Scientist: The starting design is a 94-residue minibinder against a DUF1878 domain-containing protein from Croceifilum oryzae.

The target sequence is: MEKNVADELSKLRYHMKLMQQIVFNPEKNAFFMSVIDYDISENQVRAILKVMSAFSYRLEKKVDEPSKNDPDPALIQFGISSEELYSDQKPSLDEFSKYLQGIYPKSMNPEYLLKSLKVQSMFTDVCEYLLD

The binder starts as: DEEKEVTVESGDKKVILTKKTEKDGDETTYTLRAIVKDKNGILFKQEVKVKADDGDDDDDDDADDEILEAVREIFLNIEFLFGIDLSPVLDLLQ

Modelled complex:
């Protein structure tokens, strides 16, 4: 009971901080608006960004970059293994959608989320690749 | 061509801020890049490009204003996402 209230208060505080930015520049903050509209928690945001980071790494295909990754705490709670996430294959929208379903087990349009990240210039190369 | 880089460490995270100036004839491109990383790799990246044509290149207030706005937005996004206050290093990127 107390834990549930504390988690909800933390989420509310996080969303209120994001709303302060949105109020001044709503068109420029589409991702933060999505976080609030879909009731996304801070831990879920970190997981989404980590998936994007991994996709960015795979798309750049840096030669013999770190091939072995330790389990990522931001993703373990959502059932995403580092071995799958850092595969040799190029990422795809289907793969993103699969990870997003594990992170956010409610209905969400993965292309809308990617477009909202692109609006804020976050991981633009990955967003453009997946939305092609 | 010119590049400035500032690194800020905060807890277990490192923020790498880069302002790159590239001139190609009469066109100047400013690239503002921010990367947040921890021991496990990159957590966030954002890149904004601002282009300026020749003309009045010494006091191009429009380009300077766009650069400052982009830096301010990058700093706010990082503060909102990671709780890292980058305002102390704003002057180092100018």
């Amino acid at each position: 009971m107390e834990k549930n209230v504390a988690d909800e208060l933390s989420k509310l505080r996080y969303h209120m901080k994001l709303m302060q930015q949105i109020v001044f520049n709503p068109e420029k903050n589409a991702f933060f608006m999505s976080v609030i509209d879909y009731d996304i928690s801070e831990n879920q945001v970190r997981a989404i960004l980590k998936v994007m980071s991994a996709f960015s790494y795979r798309l750049e295909k840096k030669v013999d970059e770190p091939s072995k990754n330790d389990p990522d705490p931001a993703l373990i709670q959502f059932g995403i293994s580092s071995e799958e996430l850092y595969s040799d294959q190029k990422p795809s929208l289907d793969e993103f959608s699969k990870y997003l379903q594990g992170i956010y087990p409610k209905s969400m349009n993965p292309e809308y989320l990617l477009k909202s990240l692109k609006v804020q210039s976050m991981f633009t190369d990955v967003c453009e690749y997946l939305l092609d | 061509d010119e590049e400035k880089e500032v690194t800020v460490e905060s807890g277990d995270k490192k923020v790498i801020l880069t302002k790159k100036t590239e001139k190609d004839g009469d066109e100047t491109t400013y690239t503002l890049r921010a990367i947040v990383k921890d021991k496990n790799g990159i957590l966030f990246k954002q890149e904004v490009k601002v282009k300026a044509d020749d003309g009045d290149d010494d006091d191009d207030d429009d380009a300077d204003d766009e650069i400052l706005e982009a830096v301010r937005e990058i700093f706010l996004n990082i503060e909102f996402l990671f709780g890292i206050d980058l305002s102390p290093v704003l002057d180092l990127l100018q």

How does it sit?

Colleague: Every structure and outcome here is a computational prediction, with no experiment behind it. The binder's fourth strand lies along a target loop, with Lys45 pairing backbone to backbone with target Phe123 and forming salt bridges to target Glu60 and Asp125. Binder Phe44 and Gln46 rest on target Met122 and Ser121, respectively. From the binder's first helix, Asn77, Phe80 and Leu81 gather around target Phe32, while Glu69 and Glu73 pair with target Lys28.

Scientist: The first step changes the binder's isoleucine 42 to glycine, phenylalanine 44 to lysine, glutamine 46 to glutamate and asparagine 77 to threonine. What happens?

Colleague: Computed binding falls sharply, so the start remains the working design. The old residues lie against target Ser53, Met122, Ser121 and Phe32, whereas the variant cannot be placed reliably. Lost packing is a plausible cause, but no single swap can be blamed.

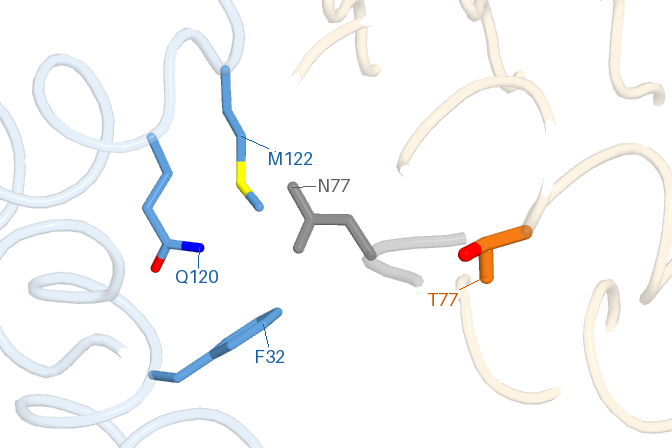
Asparagine 77 to threonine, overlaid on the earlier pose near target Phe32, Gln120 and Met122, with the old side chain gray, the new one orange and target residues blue. Dashes in these pictures mark polar contacts in a single prediction; a bond that most other predictions lack is treated as absent in the text.

Scientist: What about leucine 43 to alanine?

Colleague: That gives a far better predicted binder and becomes the working design. Both side chains only graze the target around Leu49 and Lys50, but elsewhere binder Asp38 gains a salt bridge to target Lys50, Asn40 meets target Asp72, and Phe44 meets target Leu49. The smaller side chain probably lets its neighbors settle closer.

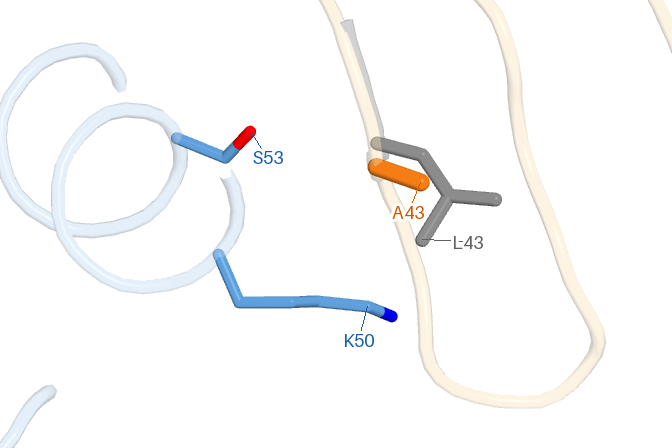
Leucine 43 to alanine, beside target Lys50 and Ser53.

Scientist: And leucine 76 to serine?

Colleague: Computed binding hardly moves, and leucine stays. Neither residue makes a lasting contact with the target from this helix position.

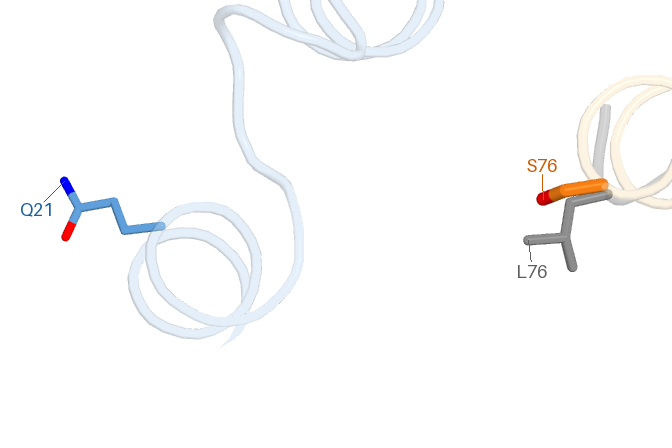
Leucine 76 to serine, with target Gln21.

Scientist: How do isoleucine 42 to valine and phenylalanine 82 to tyrosine fare?

Colleague: Computed binding goes up, and both swaps carry forward. On the strand, Val42 keeps the backbone hydrogen bond to target Ser53 but loses isoleucine's packing there. On the helix, Tyr82 gives up phenylalanine's contact with target Arg46 and just brushes target Leu49. These contacts don't explain the gain.

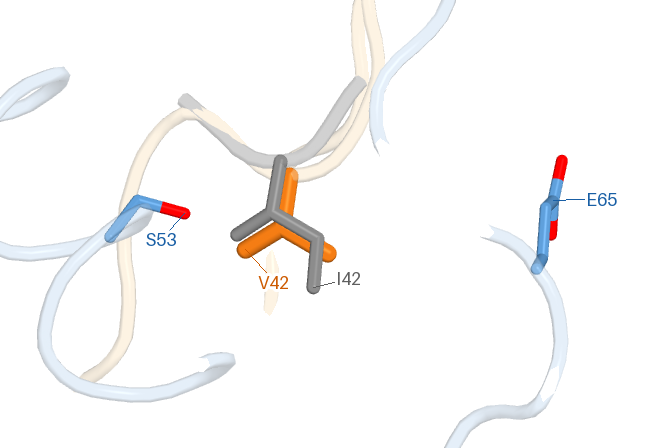
Isoleucine 42 to valine, with target Ser53 and Glu65.

Scientist: What comes of glycine 41 to glutamate with glutamate 47 to phenylalanine?

Colleague: It is a much poorer predicted binder, so neither is kept. Phe47 preserves the strand's backbone pairing with target Ser121 and adds contact with target Thr124. Glu41, however, brings negative charge near target Asp72, and the binder loses its links from Asp38 to target Lys50 and from Asn40 to target Asp72. Repulsion may be responsible, though the swaps aren't separated.

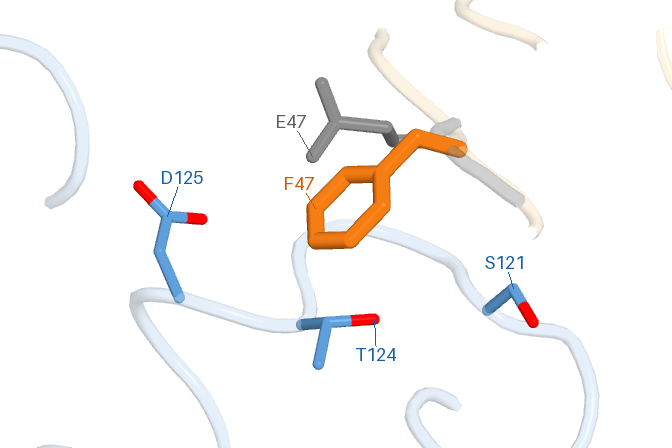
Glutamate 47 to phenylalanine, with target Ser121, Thr124 and Asp125.

Scientist: And asparagine 40 to methionine with leucine 81 to phenylalanine?

Colleague: Computed binding drops steeply, and the working design stands. In the binder's loop, Met40 reaches target Asp70 as well as Asp72. Phe81 keeps leucine's target partners, Phe32 and Leu49, and adds Phe31, Val45, Met122 and a backbone hydrogen bond to Arg46. More contacts need not mean a better fit; the ring may crowd this patch.

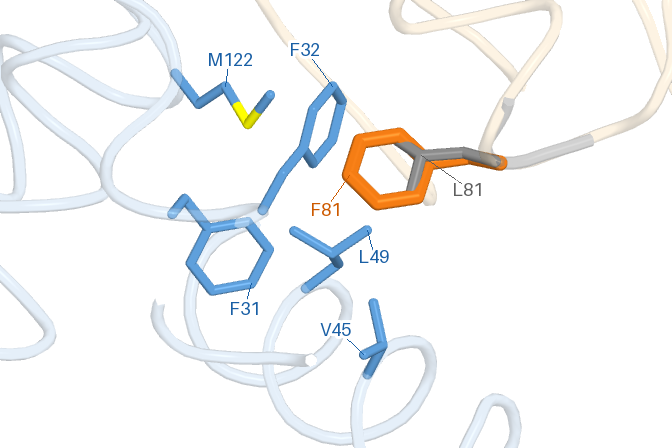
Leucine 81 to phenylalanine, among target Phe31, Phe32, Val45, Leu49 and Met122.

Scientist: What do alanine 43 to valine and lysine 45 to glutamate do?

Colleague: They make a far poorer predicted binder and are dropped. Glu45 still holds target Ser56 and Phe123, but reversing the charge removes the salt bridge to target Glu60. Val43, like alanine, scarcely meets the target. Binder Phe44 leaves target Leu49 and Asn77 loses a hydrogen bond to target Gln120, although Lys37 gains a salt bridge to target Asp64. Either the added bulk or the reversed charge could be at fault.

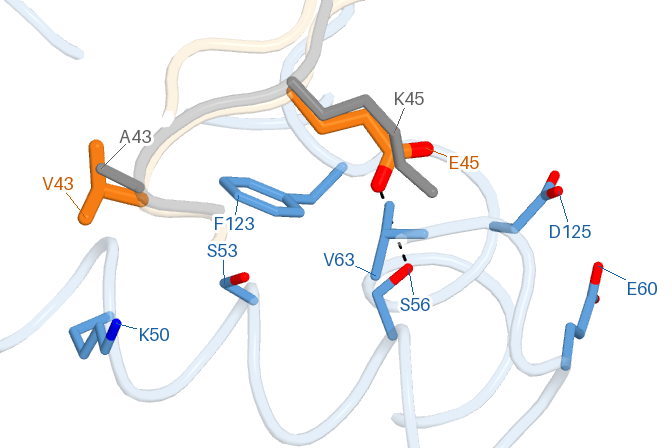
Lysine 45 to glutamate and alanine 43 to valine, with target Lys50, Ser53, Ser56, Glu60 and Phe123.

Scientist: The next step takes lysine 13 to asparagine, glutamate 47 to alanine, glutamate 69 to alanine and leucine 81 to methionine. The result?

Colleague: Computed binding goes down, and none is retained. Asn13 removes a positive charge near target Arg46, and Ala47 keeps the backbone pairing. But Ala69 cannot form the salt bridge to target Lys28, and Met81 loses target Leu49 while staying on Phe32. Those losses may outweigh any relief from repulsion.

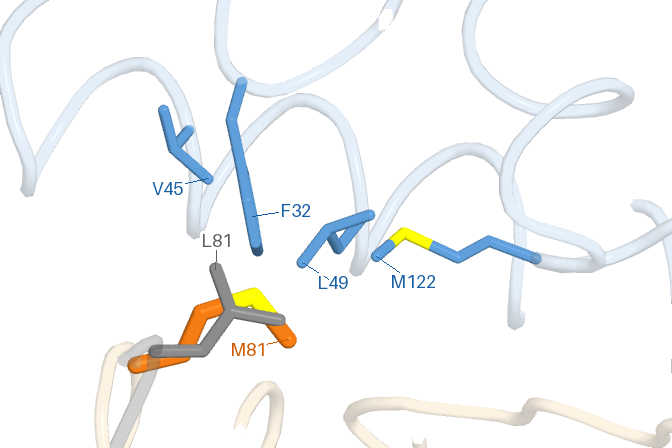
Leucine 81 to methionine, with target Phe32, Val45, Leu49 and Met122.

Scientist: What about lysine 13 to tryptophan?

Colleague: Predicted binding is about level, so lysine stays. On the second strand, tryptophan lies against target Arg46 where lysine places a like charge, but binder Asp38 now sits near the similarly negative target Asp72. The effects may cancel or simply be small.

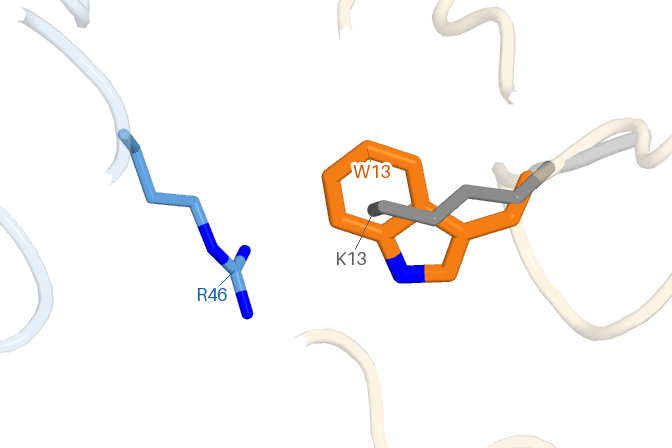
Lysine 13 to tryptophan, beside target Arg46.

Scientist: And phenylalanine 44 to tyrosine, glutamate 69 to alanine, glutamate 73 to alanine and asparagine 77 to methionine?

Colleague: Computed binding falls a long way, and the set is discarded. The swaps remove both acidic partners of target Lys28 and alter residues touching target Leu49, Met122, Phe32 and Gln120. No dependable arrangement emerges for the variant, so its contacts are unknown.

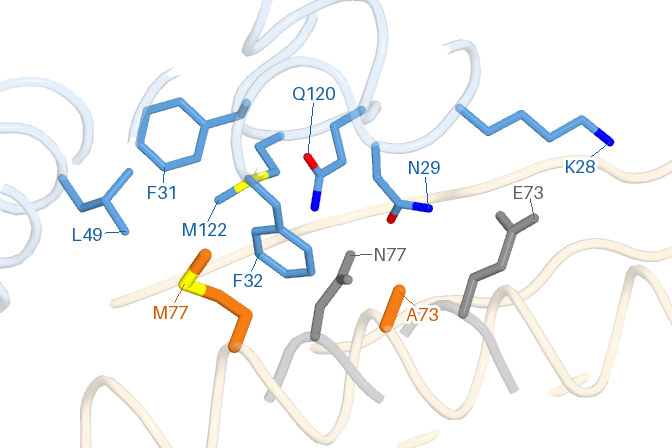
Asparagine 77 to methionine and glutamate 73 to alanine, with target Lys28, Phe32, Gln120 and Met122.

Scientist: How about asparagine 40 to tyrosine, phenylalanine 44 to asparagine, lysine 45 to glutamate and glutamate 73 to arginine?

Colleague: This is a better predicted binder and the new working design. Where Asn40 meets only target Asp72, Tyr40 spreads across target Asp70, Pro71, Asp72 and Pro73, and pairs its backbone with target Ser67. Aromatic rings often sit well against prolines. The rest looks costly: Asn44 gives up packing on target Leu49 and Met122, Glu45 loses target Ser56 and Glu60, and Arg73 faces target Lys28 with a like charge. Tyrosine may compensate, helped by a salt bridge from binder Lys37 to target Asp64, but its share isn't isolated.

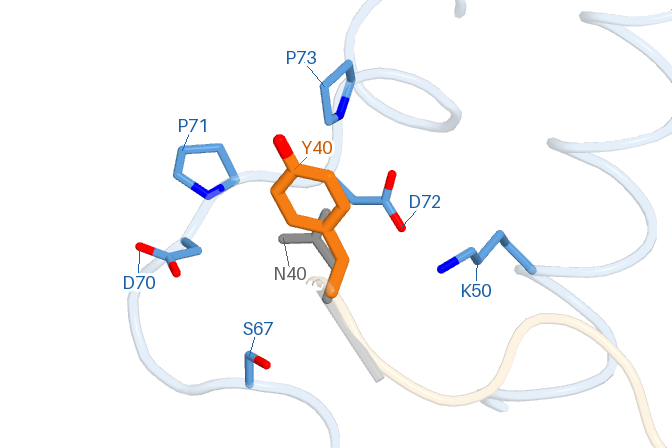
Asparagine 40 to tyrosine, with target Ser67, Asp70, Pro71, Asp72 and Pro73.

Scientist: What follows from arginine 33 to glutamate, lysine 37 to asparagine, alanine 43 to isoleucine and phenylalanine 80 to valine?

Colleague: A large fall in computed binding, so none carries forward. Position 33 has little contact to lose, but Asn37 forfeits the salt bridge to target Asp64. Ile43 presses on target Lys50, and Val80 leaves target Phe32 for Lys17, Leu18 and Gln21. The result fits a preference for a small residue at 43, though the lost contacts could matter as much.

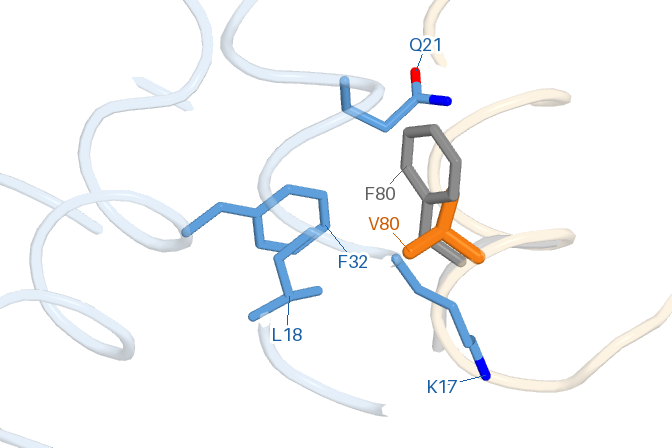
Phenylalanine 80 to valine, with target Lys17, Leu18, Gln21 and Phe32.

Scientist: And phenylalanine 80 to tyrosine?

Colleague: Computed binding holds steady, and phenylalanine remains. Either ring rests on target Phe32, so the hydroxyl seems to add little.

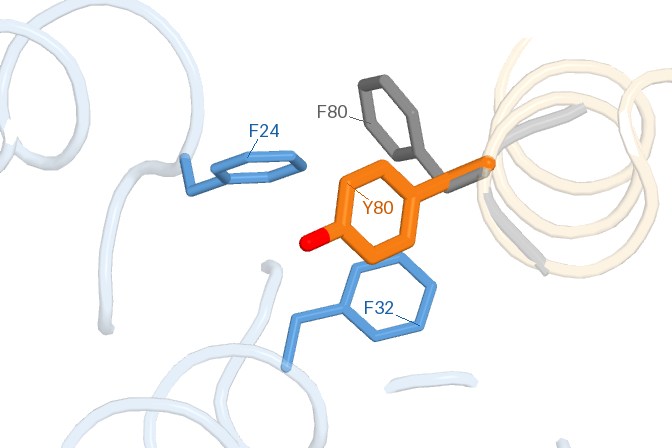
Phenylalanine 80 to tyrosine, with target Phe24 and Phe32.

Scientist: What does glutamate 47 to alanine do alone?

Colleague: It leaves predicted binding much the same and isn't adopted. The hydrogen bond to target Ser121 uses the backbone, which alanine supplies equally well. Binder Lys37 loses its salt bridge to target Asp64, suggesting that bridge is dispensable.

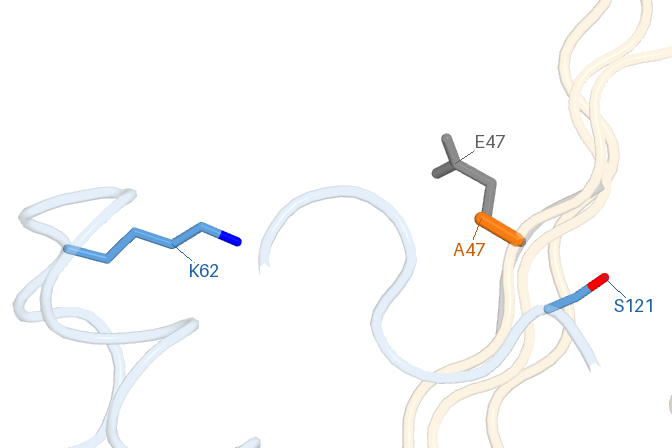
Glutamate 47 to alanine, with target Lys62 and Ser121.

Scientist: What about glycine 41 to alanine, glutamate 45 to glutamine, glutamate 47 to aspartate and leucine 81 to serine?

Colleague: The variant is a much poorer predicted binder and is set aside. Gln45 and Asp47 preserve the strand pairing, and Ala41 touches target Pro66. Small, polar Ser81 makes a backbone hydrogen bond to target Arg46 but loses leucine's packing on target Phe32, Leu49 and Met122. Uncovering that hydrophobic patch is a likely contributor.

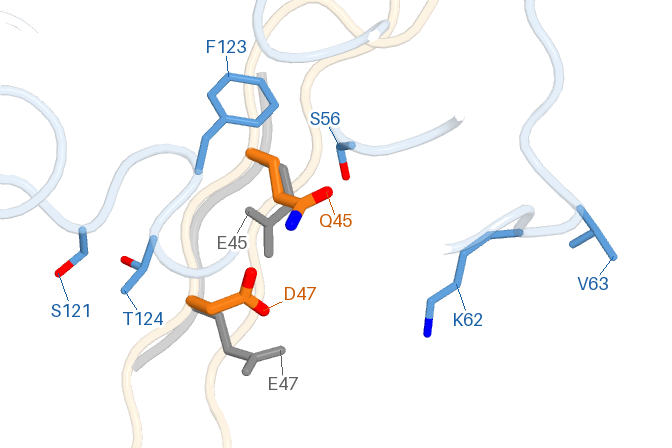
Glutamate 45 to glutamine and glutamate 47 to aspartate, with target Ser56, Lys62, Ser121 and Phe123.

Scientist: And asparagine 44 to aspartate?

Colleague: Computed binding goes down sharply, so asparagine stays. Both residues only skim target Leu49, Met122 and Phe123, but binder Gln46 now loses its packing on target Ser121, and Asn77 and Leu81 lose theirs on target Met122. Since the shapes are so similar, the likely cost is placing a charge in greasy surroundings.

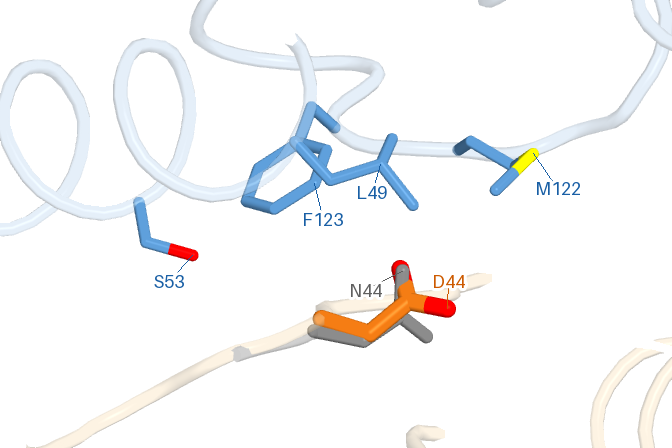
Asparagine 44 to aspartate, with target Leu49, Ser53, Met122 and Phe123.

Scientist: How do asparagine 44 to leucine and glutamate 45 to leucine compare?

Colleague: Predicted binding is essentially unchanged, and neither is taken up. Leu44 fits against target Leu49 and Met122, while Leu45 keeps the pairing and packing with target Phe123. Binder Gln46 loses target Met122 and Leu81 loses target Leu49, so packing may just be redistributed.

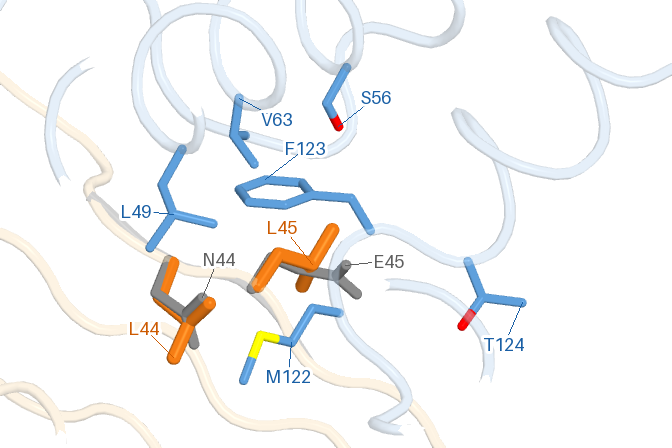
Glutamate 45 to leucine and asparagine 44 to leucine, with target Leu49, Ser56, Met122 and Phe123.

Scientist: What about tyrosine 40 to tryptophan?

Colleague: It is a comparable predicted binder, and tyrosine is kept. Tryptophan retains the backbone bond to target Ser67 and covers much the same loop, trading packing on target Pro71 for a hydrogen bond to its backbone. Either aromatic appears to serve.

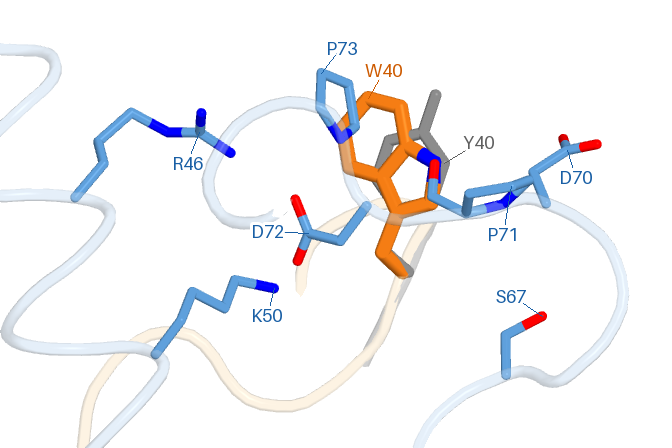
Tyrosine 40 to tryptophan, with target Ser67, Asp70, Pro71, Asp72 and Pro73.

Scientist: And lysine 37 to tyrosine with glycine 41 to arginine?

Colleague: Computed binding drops heavily, and both are rejected. Unlike glycine, Arg41 forms salt bridges with target Asp70 and Asp72, but binder Tyr40 comes off target Pro71, Asp72 and Pro73. Tyr37 also loses lysine's hold on target Asp64. Arginine may displace the neighboring ring despite its complementary charge.

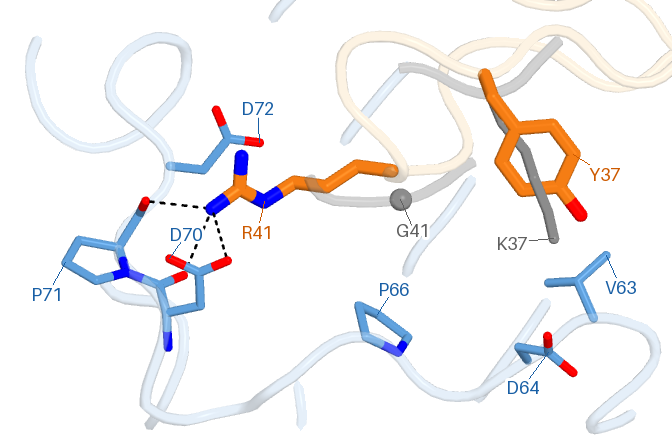
Glycine 41 to arginine and lysine 37 to tyrosine, with target Asp64, Asp70, Pro71 and Asp72.

Scientist: Which design is best overall?

Colleague: The one carrying asparagine 40 to tyrosine, isoleucine 42 to valine, leucine 43 to alanine, phenylalanine 44 to asparagine, lysine 45 to glutamate, glutamate 73 to arginine and phenylalanine 82 to tyrosine. It is a far better predicted binder than the start, with a confidently modelled interface.

Its sequence is: DEEKEVTVESGDKKVILTKKTEKDGDETTYTLRAIVKDKYGVANEQEVKVKADDGDDDDDDDADDEILEAVRRIFLNIEFLYGIDLSPVLDLLQ

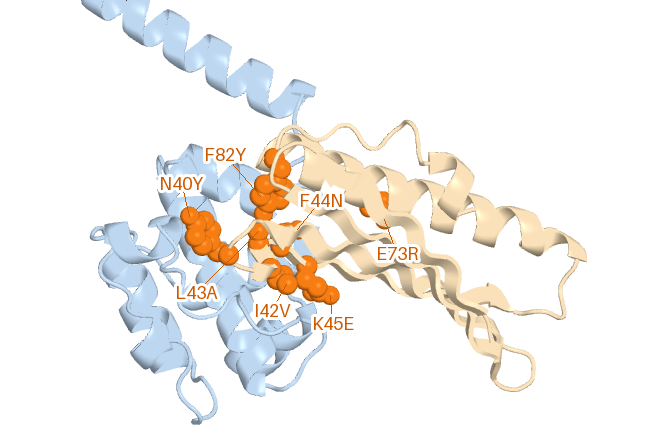
The whole final complex, with the target pale blue, the binder pale orange and side chains that differ from the start as orange spheres.

Scientist: So what does this target want from a binder?

Colleague: The predictions favor a strand whose positions 45 and 47 pair through the backbone with target Phe123 and Ser121, leaving some freedom in their side chains. They favor alanine at binder position 43, the clearest gain from a single swap, and an uncharged residue at 44. The best designs lay an aromatic at 40 across the target loop from Asp70 to Pro73, and cover the hydrophobic patch around target Phe32 with Asn77, an aromatic at 80 and leucine at 81.

They argue most directly against aspartate at 44. Enlarging Ala43, replacing Gly41, shrinking Phe80 or exchanging Leu81 also accompanies poorer predicted binding, although those warnings come from steps that combine several swaps.